The target is ribosomal RNA small subunit methyltransferase D.

Target sequence: MKIVSGIYGGRPLKTLEGKTTRPTSDKVRGAIFNMIGPYFEGGRVLDLYAGSGGLSIEAVSRGMSHAVLVERDRKAQAIIAENIQMTKEVSKFQLLKMEAERALEQVKDPFDLVFLDPPYAKEQIVADIEKMAERNLFSEEVMVVCETDKSVELPEEIACLGIWKEKIYGISKVTVYVR

Starting minibinder sequence: GRLERFLRVFRIQLRNLPVHIKVMLADNAERYRRASGGGPREPTPAERAEDRAAVARIIAEFIRVMFFN

Here is the predicted structure of the unmutated complex.
Amino acid sequence: MKIVSGIYGGRPLKTLEGKTTRPTSDKVRGAIFNMIGPYFEGGRVLDLYAGSGGLSIEAVSRGMSHAVLVERDRKAQAIIAENIQMTKEVSKFQLLKMEAERALEQVKDPFDLVFLDPPYAKEQIVADIEKMAERNLFSEEVMVVCETDKSVELPEEIACLGIWKEKIYGISKVTVYVR
Amino acid sequence: GRLERFLRVFRIQLRNLPVHIKVMLADNAERYRRASGGGPREPTPAERAEDRAAVARIIAEFIRVMFFN
């Protein structure tokens, strides 16, 4: 697995071996960013279920200014820390070693890009978006990128957000919510 | 509604478009520099044409993402 493009392009990413979660492939990650970017003029990123950190590191590689990564699993946390070190720009990243719900109580500044790939997709995505809206964590230009199994049907609108685009990539579906 | 969401994303993507073009042109310039043995120089007519084609492809992709699936 590797960073696809940007200032970190081509750098290797470590991944968790043997996990049941679906890691986003380099191809799918490239397609997501082609849809939402492909490059950015700054902004803050939240990756609420960070896994290996690939999505957030890619976002910063493509011009986002800062990323907050949330991950509860100790093995995944170690992988994220290693991947962040390989960027040589550790100050652009913050790893919150906790569950998503606790992280949403601690963060205070709004985000311009949010990634949601929770293990129980539909109910957790709706709850996360509602909580973030309640806590005023969405900037005016926010994009919330949700990854689910292709069979999952997400609501057209959740809180202040509505679906802008939804695309299937193999067995996965990516849904992008905007204001 | 859906039109408002489209216009919001269009504005965002339009603001980001110059960043994409700048990155591509910088990558091209570095590639041209290496091919000619280093050092700054004026691009050749063929390199200028390549740059114009690359910009056109970036704009076409922007249109495809915004208006087509």

All structures and binding effects described here are predictions from modelled interfaces, not measurements.

Round 1 applies Val19→Ala/Val65→Gln to the starting binder, the initial reference. Val19, in the first helix, rests against target Tyr39, Phe40 and Glu41; Val65, in the second, touches target Met35 and makes a backbone hydrogen bond to Lys165. Computed binding goes up, and this design becomes the reference. Ala19 keeps the same neighbours and adds a backbone hydrogen bond to Glu41, which also pairs with binder Lys22. Gln65 has no stable partner, and binder Arg64 no longer lies near the like-charged target Lys167. A closer fit at 19 or reduced repulsion may explain the gain.

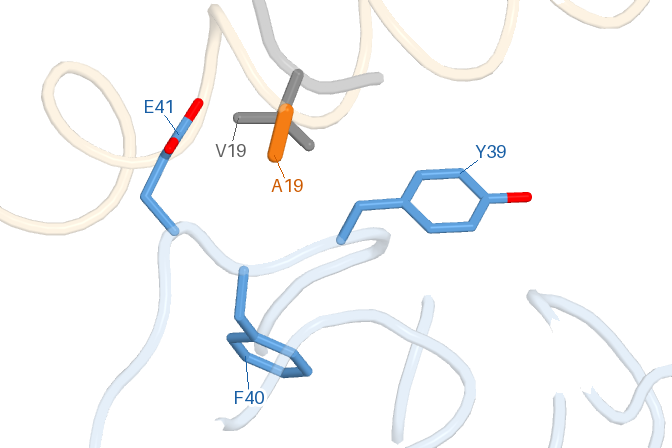
Val19→Ala beside target Tyr39, Phe40 and Glu41, with the old side chain gray, the new one orange and target residues blue. Only one of the repeated predictions is pictured each time, with dashes for its possible hydrogen bonds; the text counts only contacts that most of the models share.

Round 2 tests Arg8→Glu/Asn16→Ser. Arg8 forms a salt bridge and a backbone hydrogen bond with target Glu140 and lies against Arg179, while Asn16 touches target Phe40 and bonds to the Glu41 backbone. The predicted loss is large, and the binder cannot be placed reliably. Glu8 would probably repel Glu140, and serine may be too short to replace Asn16.

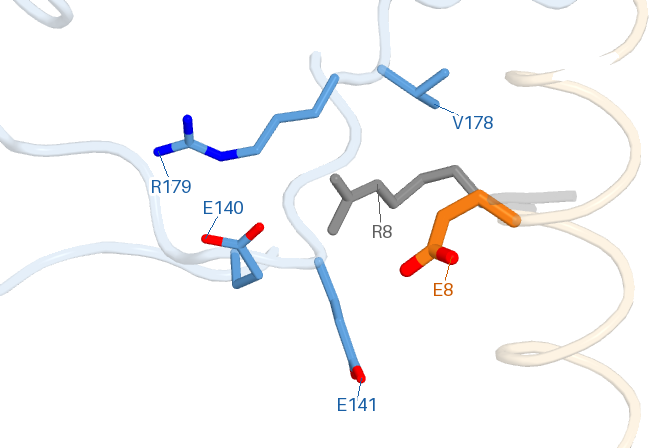
Arg8→Glu with target Glu140, Glu141, Val178 and Arg179.

In round 3 the mutations are Arg2→His/Arg5→Leu. Both arginines pair with target Glu156; Arg5 also pairs with Glu157, contacts Gly162, Ile163 and Val178, and bonds to the Ile163 backbone. Predicted affinity falls. His2 makes no lasting contact and Leu5 retains only Val178, suggesting that this acidic patch prefers long, positive side chains.

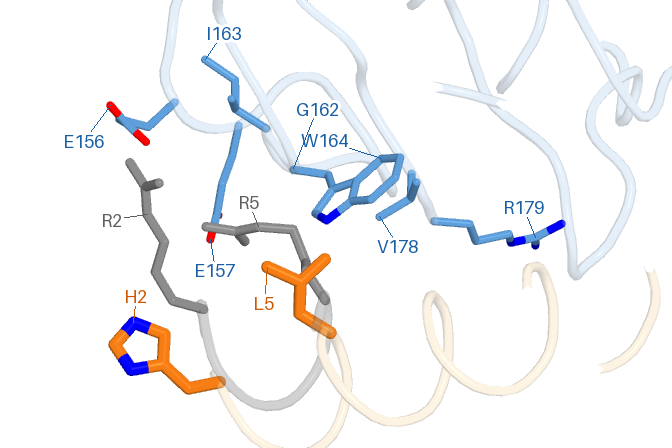
Arg2→His/Arg5→Leu near target Glu156, Glu157, Ile163 and Val178.

Round 4 introduces Arg5→Lys/Arg15→Asn. Arg5 bridges to target Glu156 and Glu157, and Arg15 bridges to Glu141 and bonds to the Glu41 backbone. The pair is computed to be unfavorable. Lys5 touches Ile163 and Val178 but makes no salt bridge, Asn15 only hydrogen-bonds to Glu141, and binder Arg2 loses Glu156. Charge alone may not suffice at 5, where arginine's broad guanidinium group can engage several partners.

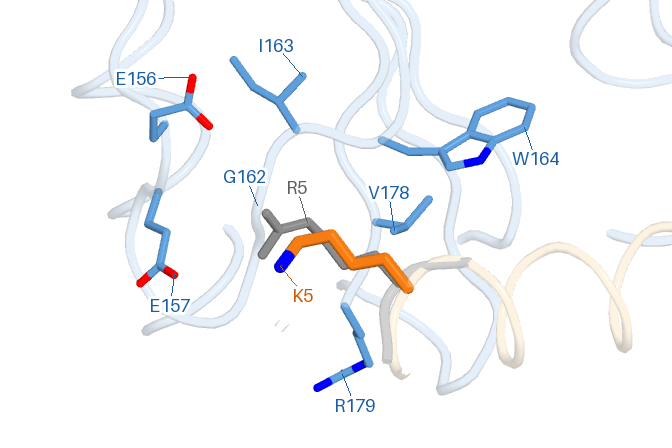
Arg5→Lys near target Glu156, Glu157, Ile163 and Val178.

Round 5 combines Arg15→Glu/Ala19→Ile, replacing a partner of target Glu141 and the alanine beside target Tyr39, Phe40 and Glu41. Computed binding goes down sharply, with no trustworthy bound arrangement. Glu15 would face acidic residues, and the branched isoleucine may crowd the target loop.

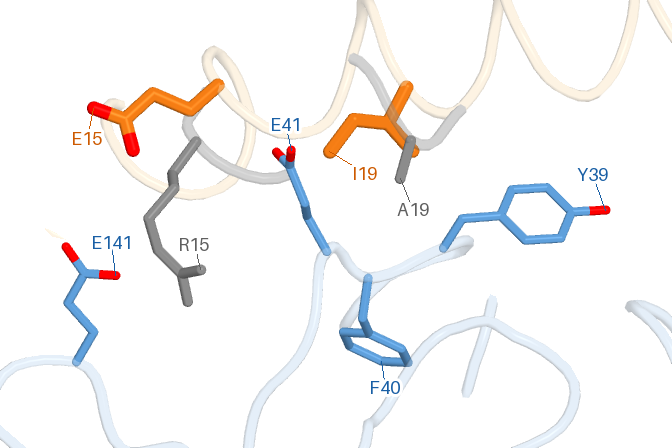
Arg15→Glu/Ala19→Ile with target Tyr39, Phe40, Glu41 and Glu141.

Round 6 makes Asn16→Phe/Ala19→Asn. Both original residues touch target Phe40 and make backbone hydrogen bonds with Glu41. The result is a large predicted loss. Phe16 still meets Phe40, but its side chain cannot hydrogen-bond; Asn19 only grazes Phe40 and Glu41, and binder Lys22 loses its salt bridge. The larger residues probably disturb a close polar fit along this loop.

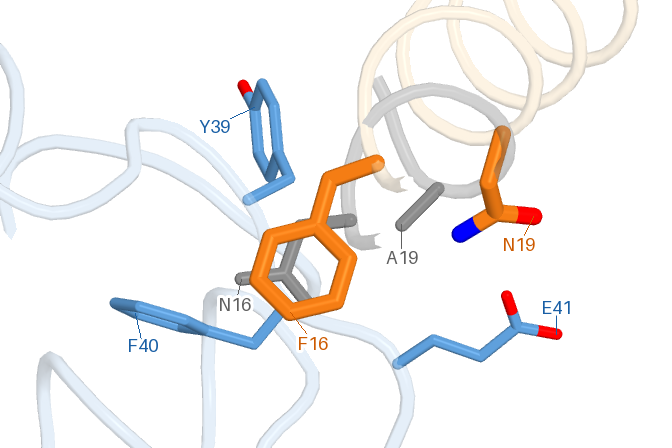
Asn16→Phe/Ala19→Asn beside target Tyr39, Phe40 and Glu41.

Round 7 tries Arg5→His/Gln13→Pro. Arg5 pairs with target Glu156 and Glu157, and Gln13 bonds to the backbone of target Met35. Predicted affinity falls steeply, and the model gives no dependable placement. Histidine is shorter than arginine and mostly neutral, while proline, lacking an amide hydrogen, may break the first helix in the middle of its binding face.

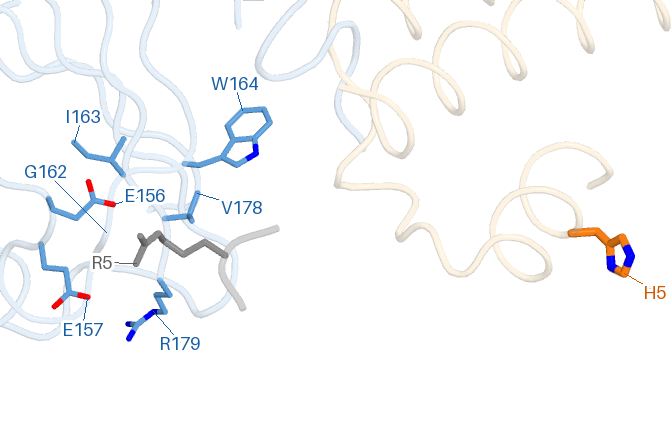
Arg5→His, overlaid on the reference pose, near target Glu156, Glu157 and Val178.

Round 8 brings Arg2→Trp/Ala19→Leu, exchanging a salt bridge to target Glu156 and the small residue against target Tyr39, Phe40 and Glu41. Computed binding goes down. Trp2 finds no regular partner, and Leu19 keeps the loop contacts without the backbone hydrogen bond. Binder Arg5 also loses Glu156, and binder Val9 leaves target Met143. Despite new hydrogen bonds elsewhere, the added bulk or lost charge may unsettle the helix.

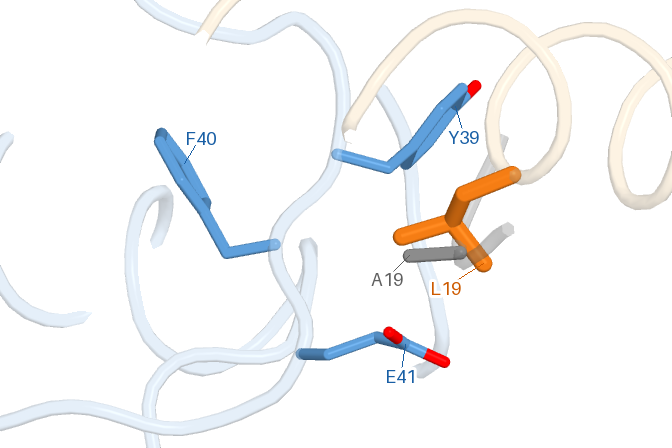
Ala19→Leu beside target Tyr39, Phe40 and Glu41.

The mutations of round 9 are Arg5→Glu/Ala19→Arg. Arg5 faces target Glu156 and Glu157, while Ala19 lies along target residues 39 to 41. The combination is computed to be strongly unfavorable. Glu5 retains only Val178, and binder Arg2 loses its salt bridge. Arg19 pairs with Glu41 but gives up Tyr39. That new ion pair seems too little to offset an acid placed beside an acidic patch.

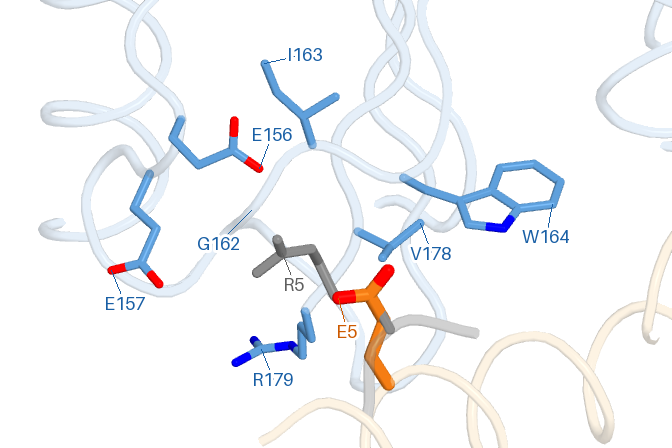
Arg5→Glu near target Glu156, Glu157 and Val178.

Round 10 examines Arg11→Glu/Val23→Ala. Arg11 pairs with target Glu141, and Val23 touches target Tyr39. Computed binding is essentially unchanged, so the reference stays. Ala23 still reaches Tyr39, whereas Glu11 sits near the like-charged Glu141 and binder Lys22 loses Glu41. These salt bridges appear dispensable, perhaps because Arg15 still engages Glu141.

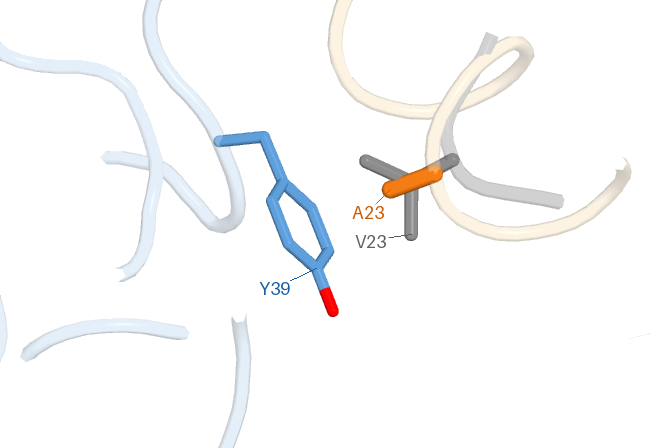
Val23→Ala beside target Tyr39.

Round 11 applies Arg2→Leu/Arg15→Asp, replacing arginines paired with target Glu156 and Glu141, respectively. A large predicted loss follows, and the binder's position becomes uncertain. As in round 5, an acid at 15 probably repels the nearby glutamates, although losing Arg2 may contribute.

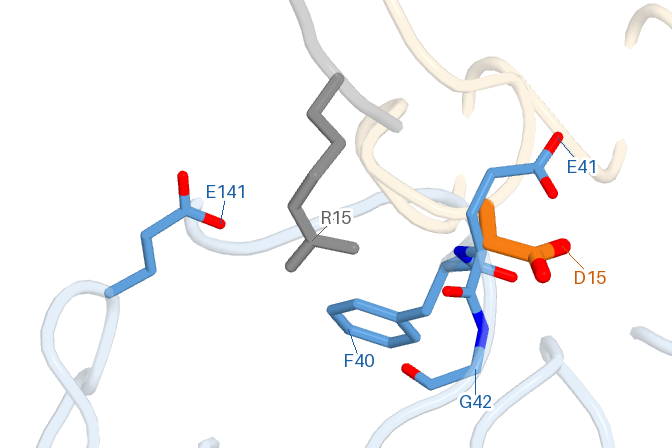
Arg15→Asp, overlaid on the reference pose, near target Phe40, Glu41 and Glu141.

Round 12 tests Asp27→Gln/Glu61→Asp, in the first and second helices, where neither original residue consistently touches the target. Predicted affinity holds about level, and the pair is not kept. Gln27 merely brushes target Tyr39 and Asp61 remains free, consistent with positions outside the main interface.

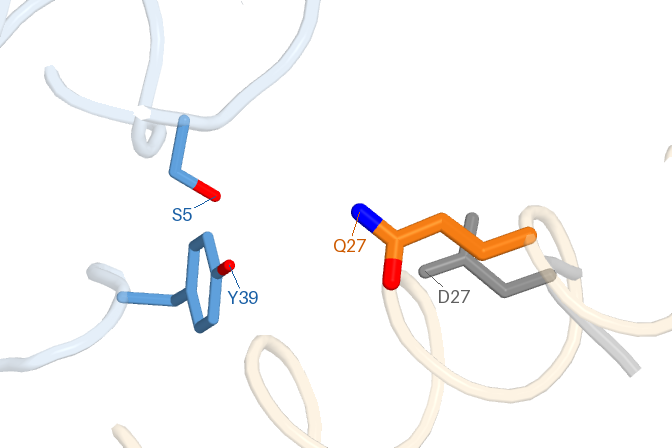
Asp27→Gln with target Ser5 and Tyr39.

Round 13 introduces Leu17→Tyr/Pro18→Ile in the first helix. Leu17 has no stable target contact, and Pro18 only skims target Glu41. Predicted affinity rises, making this design the reference. Tyr17 rests against target Pro38, while Ile18 has no regular partner. Binder Gln13 now meets target Trp164; binder Arg5 gains contact with Arg179 and its backbone, but loses Glu156, as does Arg2, along with its bond to Ile163. Aromatic rings often pack well against proline, and removing Pro18 may steady the helix, so either mutation could be responsible.

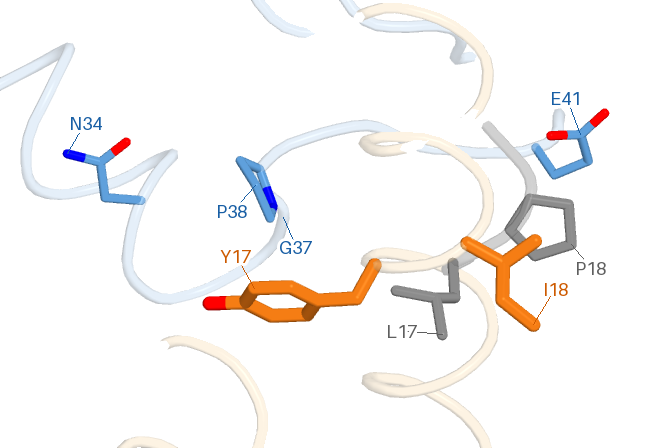
Leu17→Tyr/Pro18→Ile with target Asn34, Gly37, Pro38 and Glu41.

Round 14 makes Asp51→Asn/Ala56→Glu at second-helix positions with no persistent target contact. There is no appreciable predicted gain or loss, and the reference stands. Neither new residue engages the target, which probably explains the tolerance.

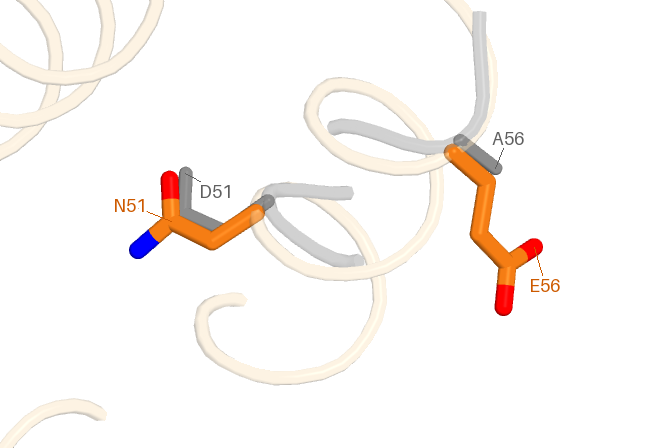
Asp51→Asn/Ala56→Glu, with no target residue close enough to draw.

Round 15 tries Ala54→Gln/Glu61→Asp, also at second-helix positions without a steady partner. Computed binding stays about the same, and the pair is not adopted. Both new residues remain free. Binder Gln13 gains hydrogen bonds to the backbone of target Ile36 and Gly37, a distant shift that the mutated residues' contacts do not explain.

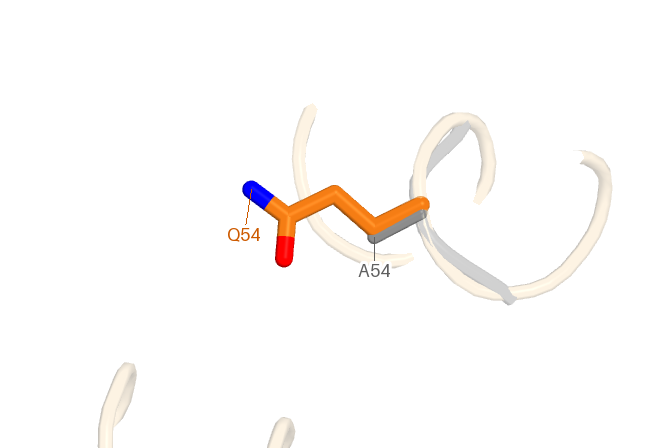
Ala54→Gln, with no target residue close enough to draw.

The best design is that of round 13, carrying Leu17→Tyr/Pro18→Ile/Val19→Ala/Val65→Gln. It shows a large predicted gain over the start, and its interface is modelled with confidence.

Final sequence: GRLERFLRVFRIQLRNYIAHIKVMLADNAERYRRASGGGPREPTPAERAEDRAAVARIIAEFIRQMFFN

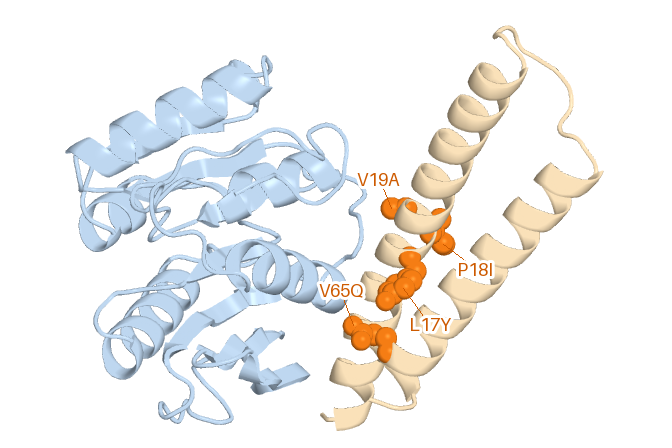
The final complex, with the target pale blue, the binder pale orange and side chains that differ from the start as orange spheres.

The predictions favor a binder whose first helix carries most of the interface and offers arginines to the target's acidic surface: Arg5 to Glu157, Arg8 to the Glu140 backbone and Arg15 to Glu141. Between them, nonpolar Val9 and Ile12 cover target Trp164, Val178 and Met143, with Gln13 also against Trp164. Along the target loop from Gly37 to Glu41, the favored combination is hydrogen-bonding Asn16, aromatic Tyr17, small Ala19 and His20, with a small nonpolar residue at 23. In the final model, binder Gln65 adds hydrogen bonds to target Met35 and Lys165.

The predictions disfavor acids at binder positions 5, 8 and 15, any tested replacement of Arg5, bulk at 16 or 19, and proline within the binding helix. Because every mutation comes paired with another, these preferences remain inferences. Positions 11, 27, 51, 54, 56 and 61 tolerate the changes tried, with little predicted effect.